A minibinder against the SIS domain of a sugar phosphate isomerase

The starting design is a 67-residue minibinder with three helices, modelled against the SIS domain of the bifunctional phosphoglucose/phosphomannose isomerase from Caldicellulosiruptor bescii. All structures and binding effects described here are computed estimates, still to be confirmed by experiment.

Target sequence: ISVNVKAEDIDKVVITGLGGSAIGGNLLRVFVLDKCKIPVIVNRDYVLPAYVDSKTLVIASSYSGNTEETLSAYQDAKAKGAKIIAITTGGKLKEFAEKDGFDVITIPSGLQPRAALGYSFIPLLMLFVKLGLIEPVDDQIEE

Starting design: QEEAHERLFRGHMFVFRKSTKAQIREMLETIRQFLAPDEKDDTEDGVQGRAAYRRILREVDRQGLLN

Here is the predicted structure of the unmutated complex.
């Protein structure tokens, strides 16, 4: 995958999403706690924390692409000037992110809940490795 | 779809092998709350979620990741 965000330009990451996306984000947060020098925060609300700014990477994660809380947080991230990457199967989130010129990681649709959890977590992990926020872990994680 | 599930299962196990015991315990509890929150849920999702979670637990035990 190709992304336009550079690790040197960010000092914190906010992963925003609900359900499996929030769970995937929390798994990533726990995994990188002793590996990533910048903080990783999971947001579940309609509005992002006040500290979100132009040095923040906001990762908007919604399997359907239509989660209202995630779409609201996405718009709040834009208003705050954050760097944004979307992870989704499609929906409004993909449409908005592409129109706004942000990178989108498109994940497969039609998955059972247990697979949806993995597609919430693994793309986040791959993104963190790609950005250089954590050490490369294994080529087996490539999608 | 089964191939995708197997790849994801292996991805979780790979991550666990790179994690501390405290991280594994917290991650397992997070996964339990998502996959198997209700032991009495007899819907297809409830049954499959518990099965998936138990599979993860068995493999963690087999590999001795919390010993």

The binder's first helix lays H5, L8 and H12 along the target stretch from A115 to I122. Further on, its F14 meets target V137, D138 and I141, and its V15 and K18 touch target F31. In the second helix, Q23 hydrogen-bonds to the target and E26 pairs with target R29, while M27, T30, I31 and F34 cover a nonpolar surface that includes target I23, L27, V30 and L117. The third helix reaches target R114 through Q48 and A52. Each design is made from and compared with the parent sequence, meaning the best one so far, and its mutations are kept only if it ranks higher.

The first mutation is F34→Y, and the resulting binder is predicted to hold the target about as tightly as the parent sequence. The ring keeps its place against target G20, I23 and L117 and adds a hydrogen bond to the P113 backbone. Binder I31 loses touch with target L117, which may offset the gain.

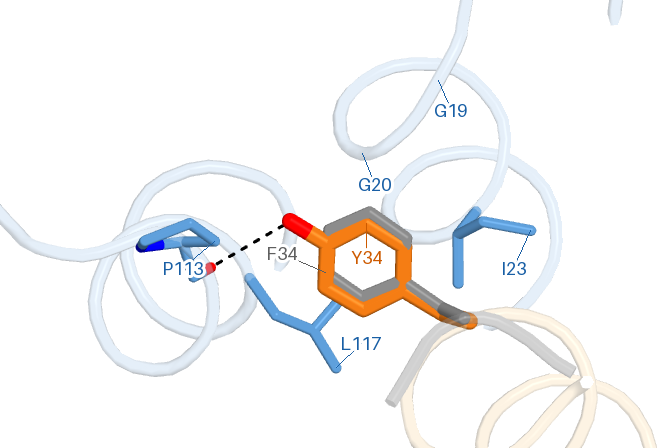
F34→Y, with the old side chain in gray, the new one in orange, and target G19, G20, I23, P113 and L117 in blue. In every panel, a dashed line is a polar contact in that particular model; the text goes by what most predictions agree on, which may be fewer bonds.

Following K18→R, the target is expected to be bound about as well as before. Either residue leans on target F31 and makes a backbone hydrogen bond with target K35, an interaction that needs no particular side chain.

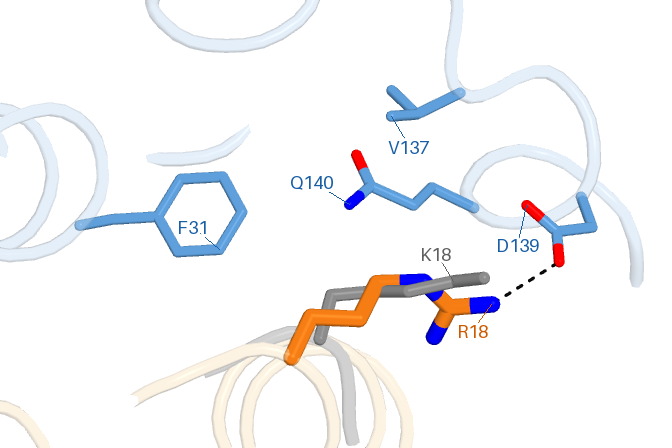
K18→R beside target F31, V137, D139 and Q140.

For D45→A, computed binding is essentially unaltered. This third-helix aspartate only grazes target Q112 and P113, and alanine makes no lasting contact, so there appears to be little to lose.

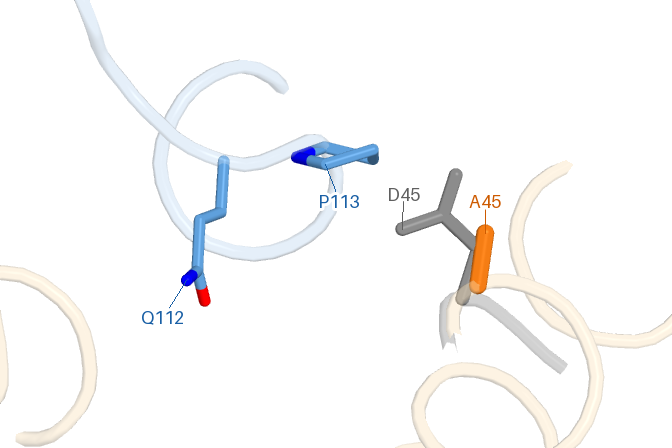
D45→A with target Q112 and P113.

With F14→Y, the binder is predicted to be about as tight as the parent sequence. Tyrosine covers the same target residues, V137, D138 and I141, and hydrogen-bonds to the D138 backbone. Such a bond may do little more than replace one to water.

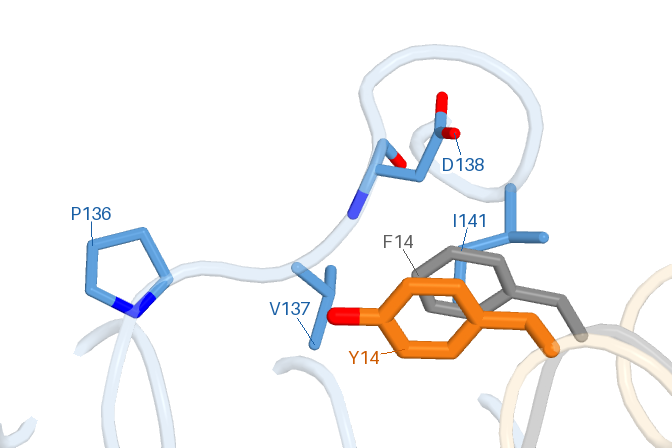
F14→Y near target P136, V137, D138 and I141.

After L8→M + M27→L, the target is expected to be bound less well. In the parent sequence, binder L8 rests on target G118, Y119 and I122, and binder M27 on target L27 and V30. The variant cannot be placed reliably, so its contacts are unknown. Both positions stay nonpolar, which suggests a problem of shape, but neither mutation can be blamed alone.

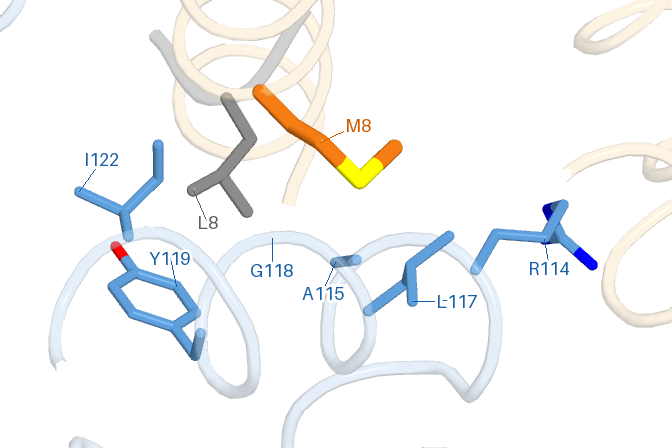
L8→M with target R114, A115, L117, G118, Y119 and I122.

Computed binding for E2→D is about the same. Neither acid keeps a steady hold on the target from the start of the first helix, so shortening the side chain plausibly matters little.

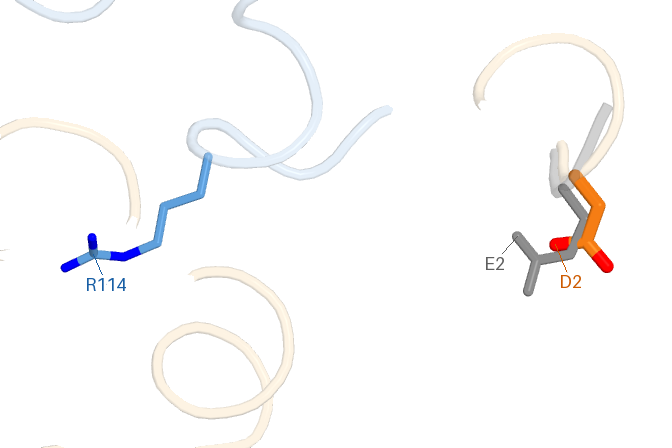
E2→D and target R114.

The next design carries R7→Y and is predicted to bind about as tightly as the parent sequence. The arginine, in the first helix, has no regular partner on the target, whereas the tyrosine reaches target I122. An aromatic ring suits that nonpolar neighbor, but the contact may be too peripheral to matter.

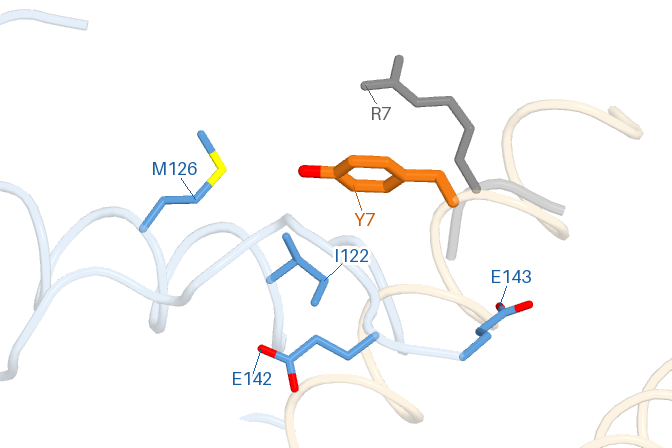
R7→Y with target I122, M126, E142 and E143.

Following Q23→M, the target is expected to be bound worse than by the parent sequence. Glutamine hydrogen-bonds to target D34 and the backbone of V30, and methionine has no side-chain amide with which to do so. Losing these bonds is the likely cause, though the variant's position on the target is uncertain.

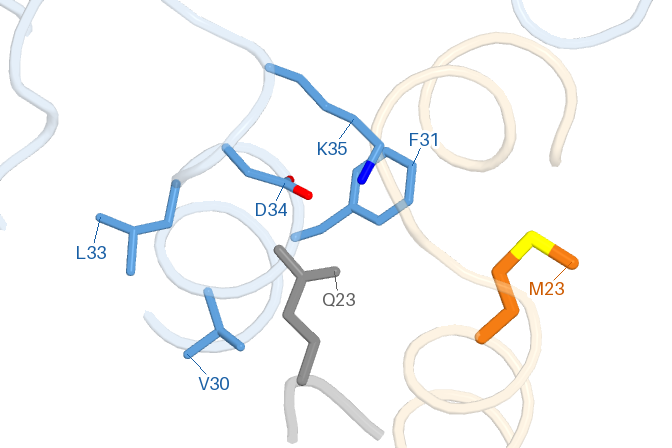
Q23→M laid onto the earlier design's pose, with target V30, F31, L33, D34 and K35.

For D45→W, the computed result is roughly unchanged binding. Where aspartate only brushes the target, the large indole ring settles against target P113, and binder L35 shifts from target R114 to P113. Aspartate, alanine and tryptophan all fare alike, which suggests that this parent sequence depends little on position 45.

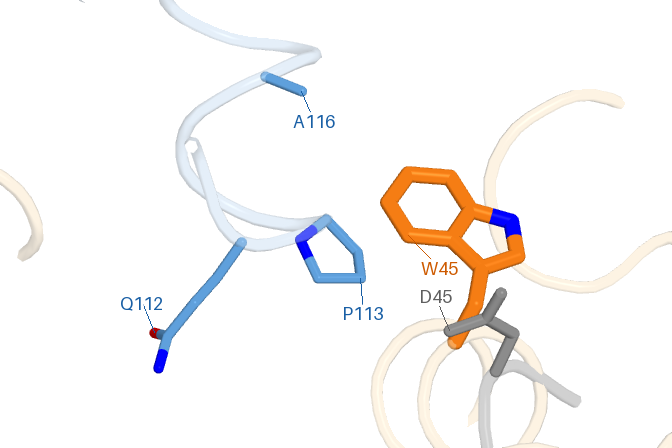
D45→W near target Q112, P113 and A116.

The design with F14→V + T30→L is predicted to be a far tighter binder, and it becomes the parent sequence. In the first helix, the smaller valine still meets target D138 and I141 but gives up V137. In the second, threonine lies against target I23 and L27, and leucine against N26 and L27. Replacing a hydroxyl-bearing side chain with a larger hydrocarbon plausibly suits the surface around target L27, and valine may fit its own site more easily than a ring. Because the mutations come together, their shares of the gain are unknown.

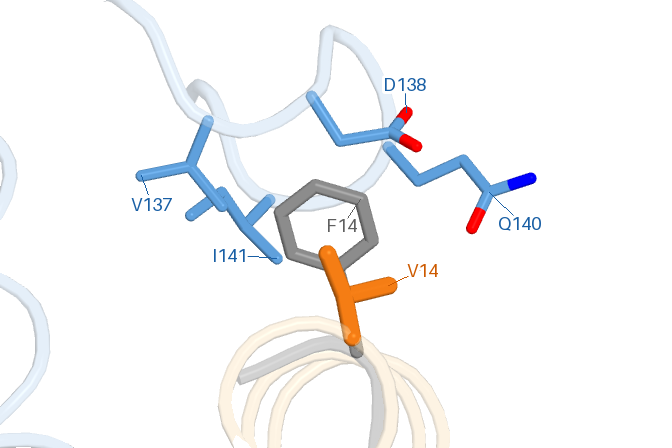
F14→V with target V137, D138, Q140 and I141.

After R17→Q, the target is expected to be bound about as well as by the new parent sequence. Neither residue engages the target steadily from this first-helix position, so the charge appears dispensable here. Contacts around target R114 rearrange without a net effect.

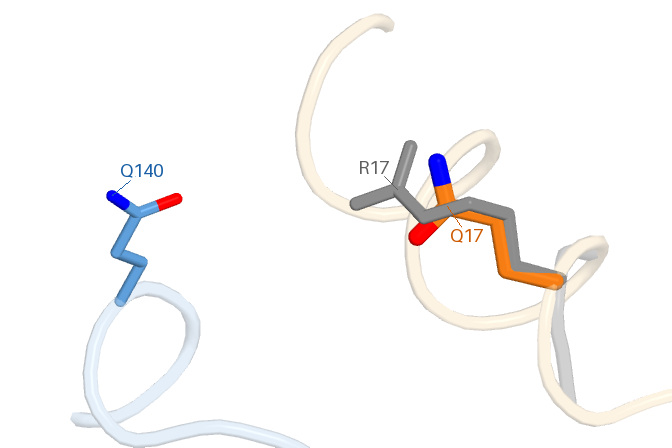
R17→Q and target Q140.

Computed binding for E26→W is weaker. The second-helix glutamate forms a salt bridge with target R29 and also lies against target V30. Tryptophan retains only the V30 contact, and its larger surface apparently cannot make up for the lost pairing of charges.

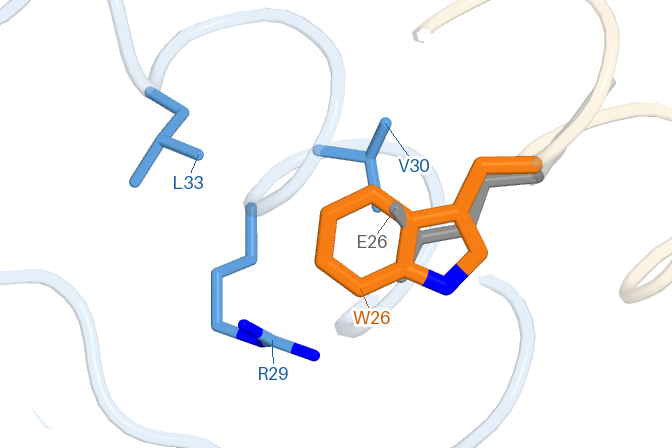
E26→W beside target R29, V30 and L33.

With K18→E, the binder is predicted to be about as tight as the parent sequence. The contact with target F31 and the backbone hydrogen bond with target K35 both survive the reversal of charge. Together with the arginine variant, this suggests that position 18 works through its backbone and the hydrocarbon stem of its side chain.

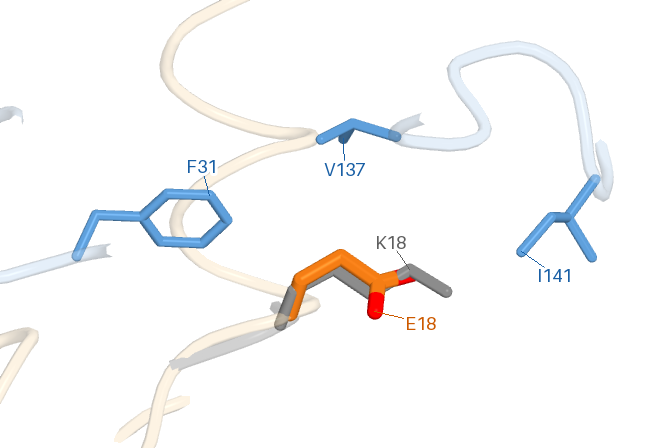
K18→E with target F31, V137 and I141.

Following H5→Y, the target is expected to be bound better, and the mutation is carried forward. Early in the first helix, histidine touches target Q112 and A115. Tyrosine lies against target R114 and A115 and hydrogen-bonds to the A115 backbone, while binder Q1 gains contacts with target L111 and Q112. The longer side chain may seat this end of the helix more firmly, even though binder L8 draws away from target A115, Y119 and I122.

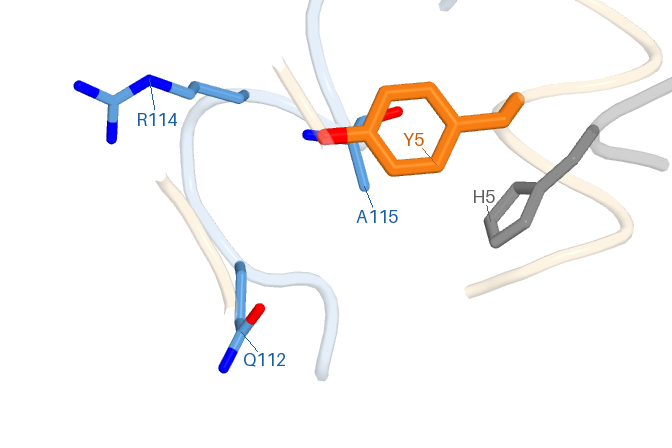
H5→Y with target Q112, R114 and A115.

For Q23→M, now made in the parent sequence that contains Y5, computed binding is far weaker. Here the glutamine hydrogen-bonds to target D34 and to the backbones of both V30 and F31. The methionine variant again has no dependable placement, but the result fits the idea that this polar network anchors the second helix.

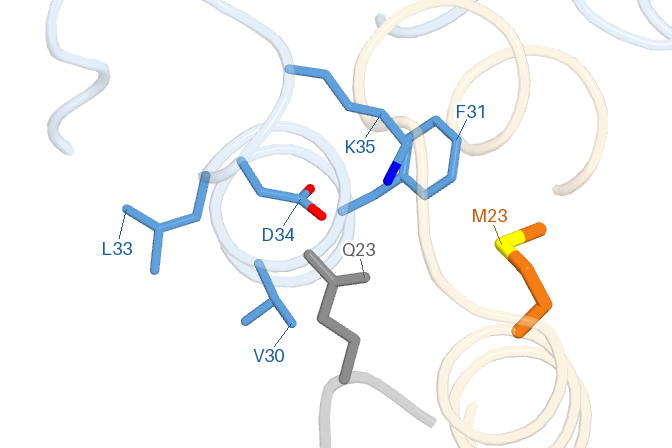
Q23→M laid onto the earlier design's pose, beside target V30, F31, L33, D34 and K35.

The design with A4→L + Q23→M is predicted to be a far looser binder than the parent sequence. Methionine sits against target V30 and D34 with none of glutamine's hydrogen bonds. In the first helix, alanine touches target L111 and A115, whereas leucine meets Y119, and binder Q1 loses its bonds to the target backbone at G110 and Q112. Q23→M alone suffices for a large predicted loss, so leucine offers no rescue, but its own effect is unclear.

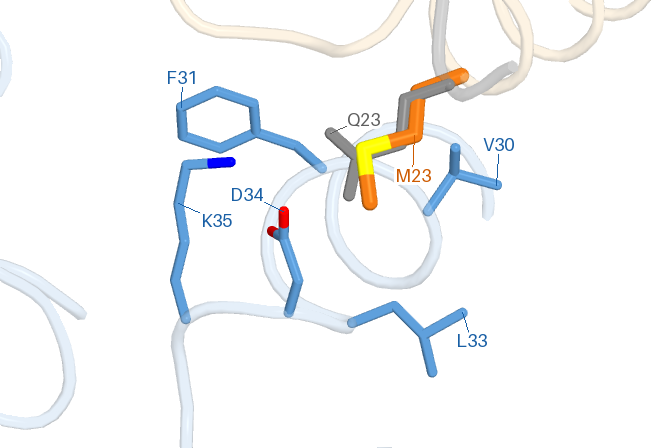
Q23→M with target V30, F31, L33, D34 and K35.

After R7→L, the target is expected to be bound less well. In this parent sequence the arginine rests on target Y119. Leucine keeps that contact and adds target I122, so the contacts do not explain the loss. As with tyrosine at this position, reaching I122 brings no evident reward.

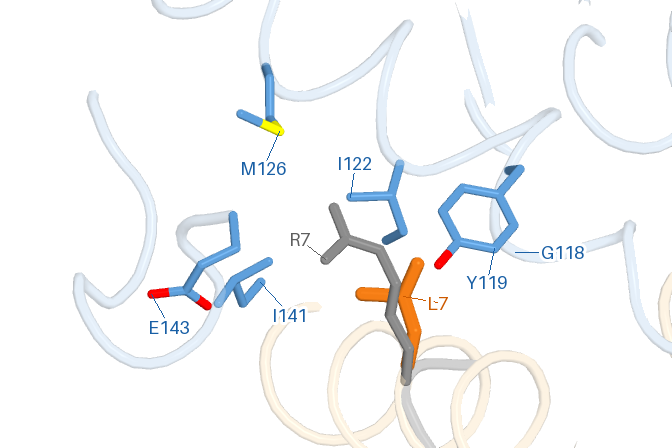
R7→L near target G118, Y119, I122, M126, I141 and E143.

Computed binding for H12→L is far tighter, and this design becomes the parent sequence. Both residues press against target F121 from the middle of the first helix. Leucine probably suits that aromatic surface better because it has no polar ring nitrogens to be stripped of water. Elsewhere, binder F34 and D45 gain hydrogen bonds with target R114, which may also contribute.

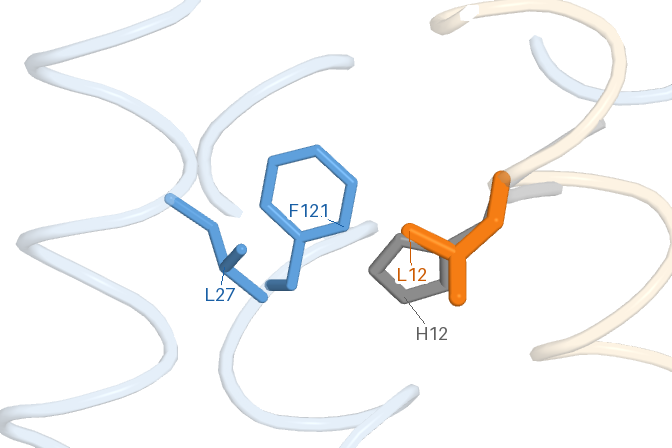
H12→L with target L27 and F121.

With Q1→S + M27→W, the binder is predicted to be far looser than the parent sequence. The N-terminal glutamine hydrogen-bonds to the target backbone at G110 and Q112, whereas serine merely skims L111 and A115. In the second helix, tryptophan keeps methionine's contacts with target L27 and V30, adds F31 and F121, and bonds to the L27 backbone. Yet binder Y5, Q23 and F34 all give up hydrogen bonds to the target. The bulky ring may push the binder out of register, or the short serine may release its end, and the two effects cannot be separated.

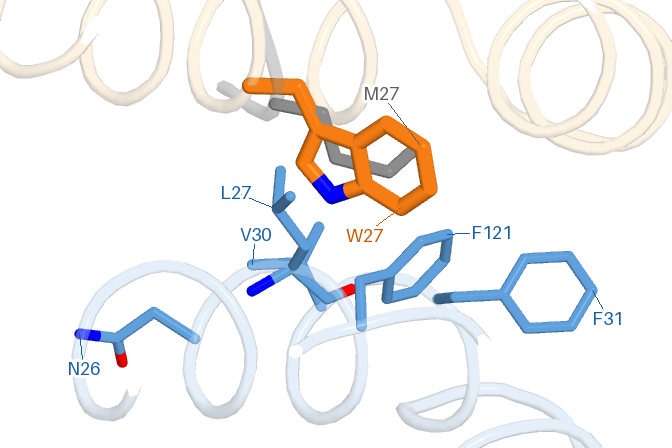
M27→W with target N26, L27, V30, F31 and F121.

The best design overall carries H5→Y + H12→L + F14→V + T30→L. It is predicted to bind far better than the starting design, and its interface is modelled with confidence.

Final design: QEEAYERLFRGLMVVFRKSTKAQIREMLELIRQFLAPDEKDDTEDGVQGRAAYRRILREVDRQGLLN

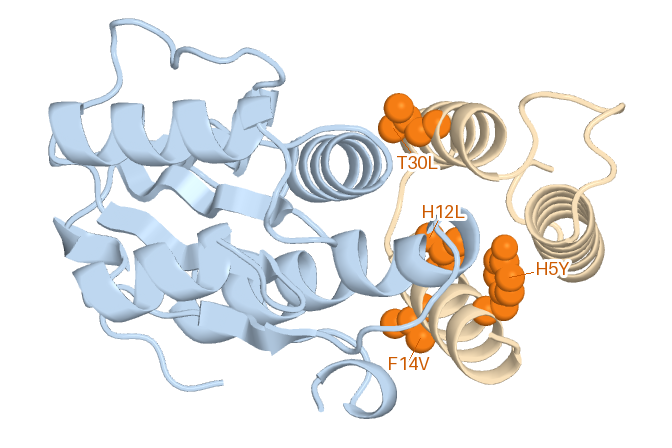
The whole final complex, with the target in pale blue, the binder in pale orange, and the side chains that differ from the start as orange spheres.

The predictions favor a binder that covers target I23, L27, V30, F31, L117 and F121 with nonpolar side chains, here supplied by binder L8, L12, V15, M27, L30, I31, F34 and L35. Leucine is strongly preferred to histidine at position 12, and valine at 14 with leucine at 30 is strongly favored as a pair. Around this core, the predictions favor specific polar partners: glutamine at 23 for target D34 and the nearby backbone, glutamate at 26 for target R29, and tyrosine at 5 against target R114 and A115.

Binder positions 2, 17, 18 and 45 tolerate the replacements tried, and adding a hydroxyl to the ring at 14 or 34 makes little predicted difference. The changes to avoid are methionine at 23, tryptophan at 26 and leucine at 7, along with the pairs L8→M + M27→L and Q1→S + M27→W. On this target, the predictions reward a well-matched nonpolar core with its polar anchors intact more than they reward extra contacts.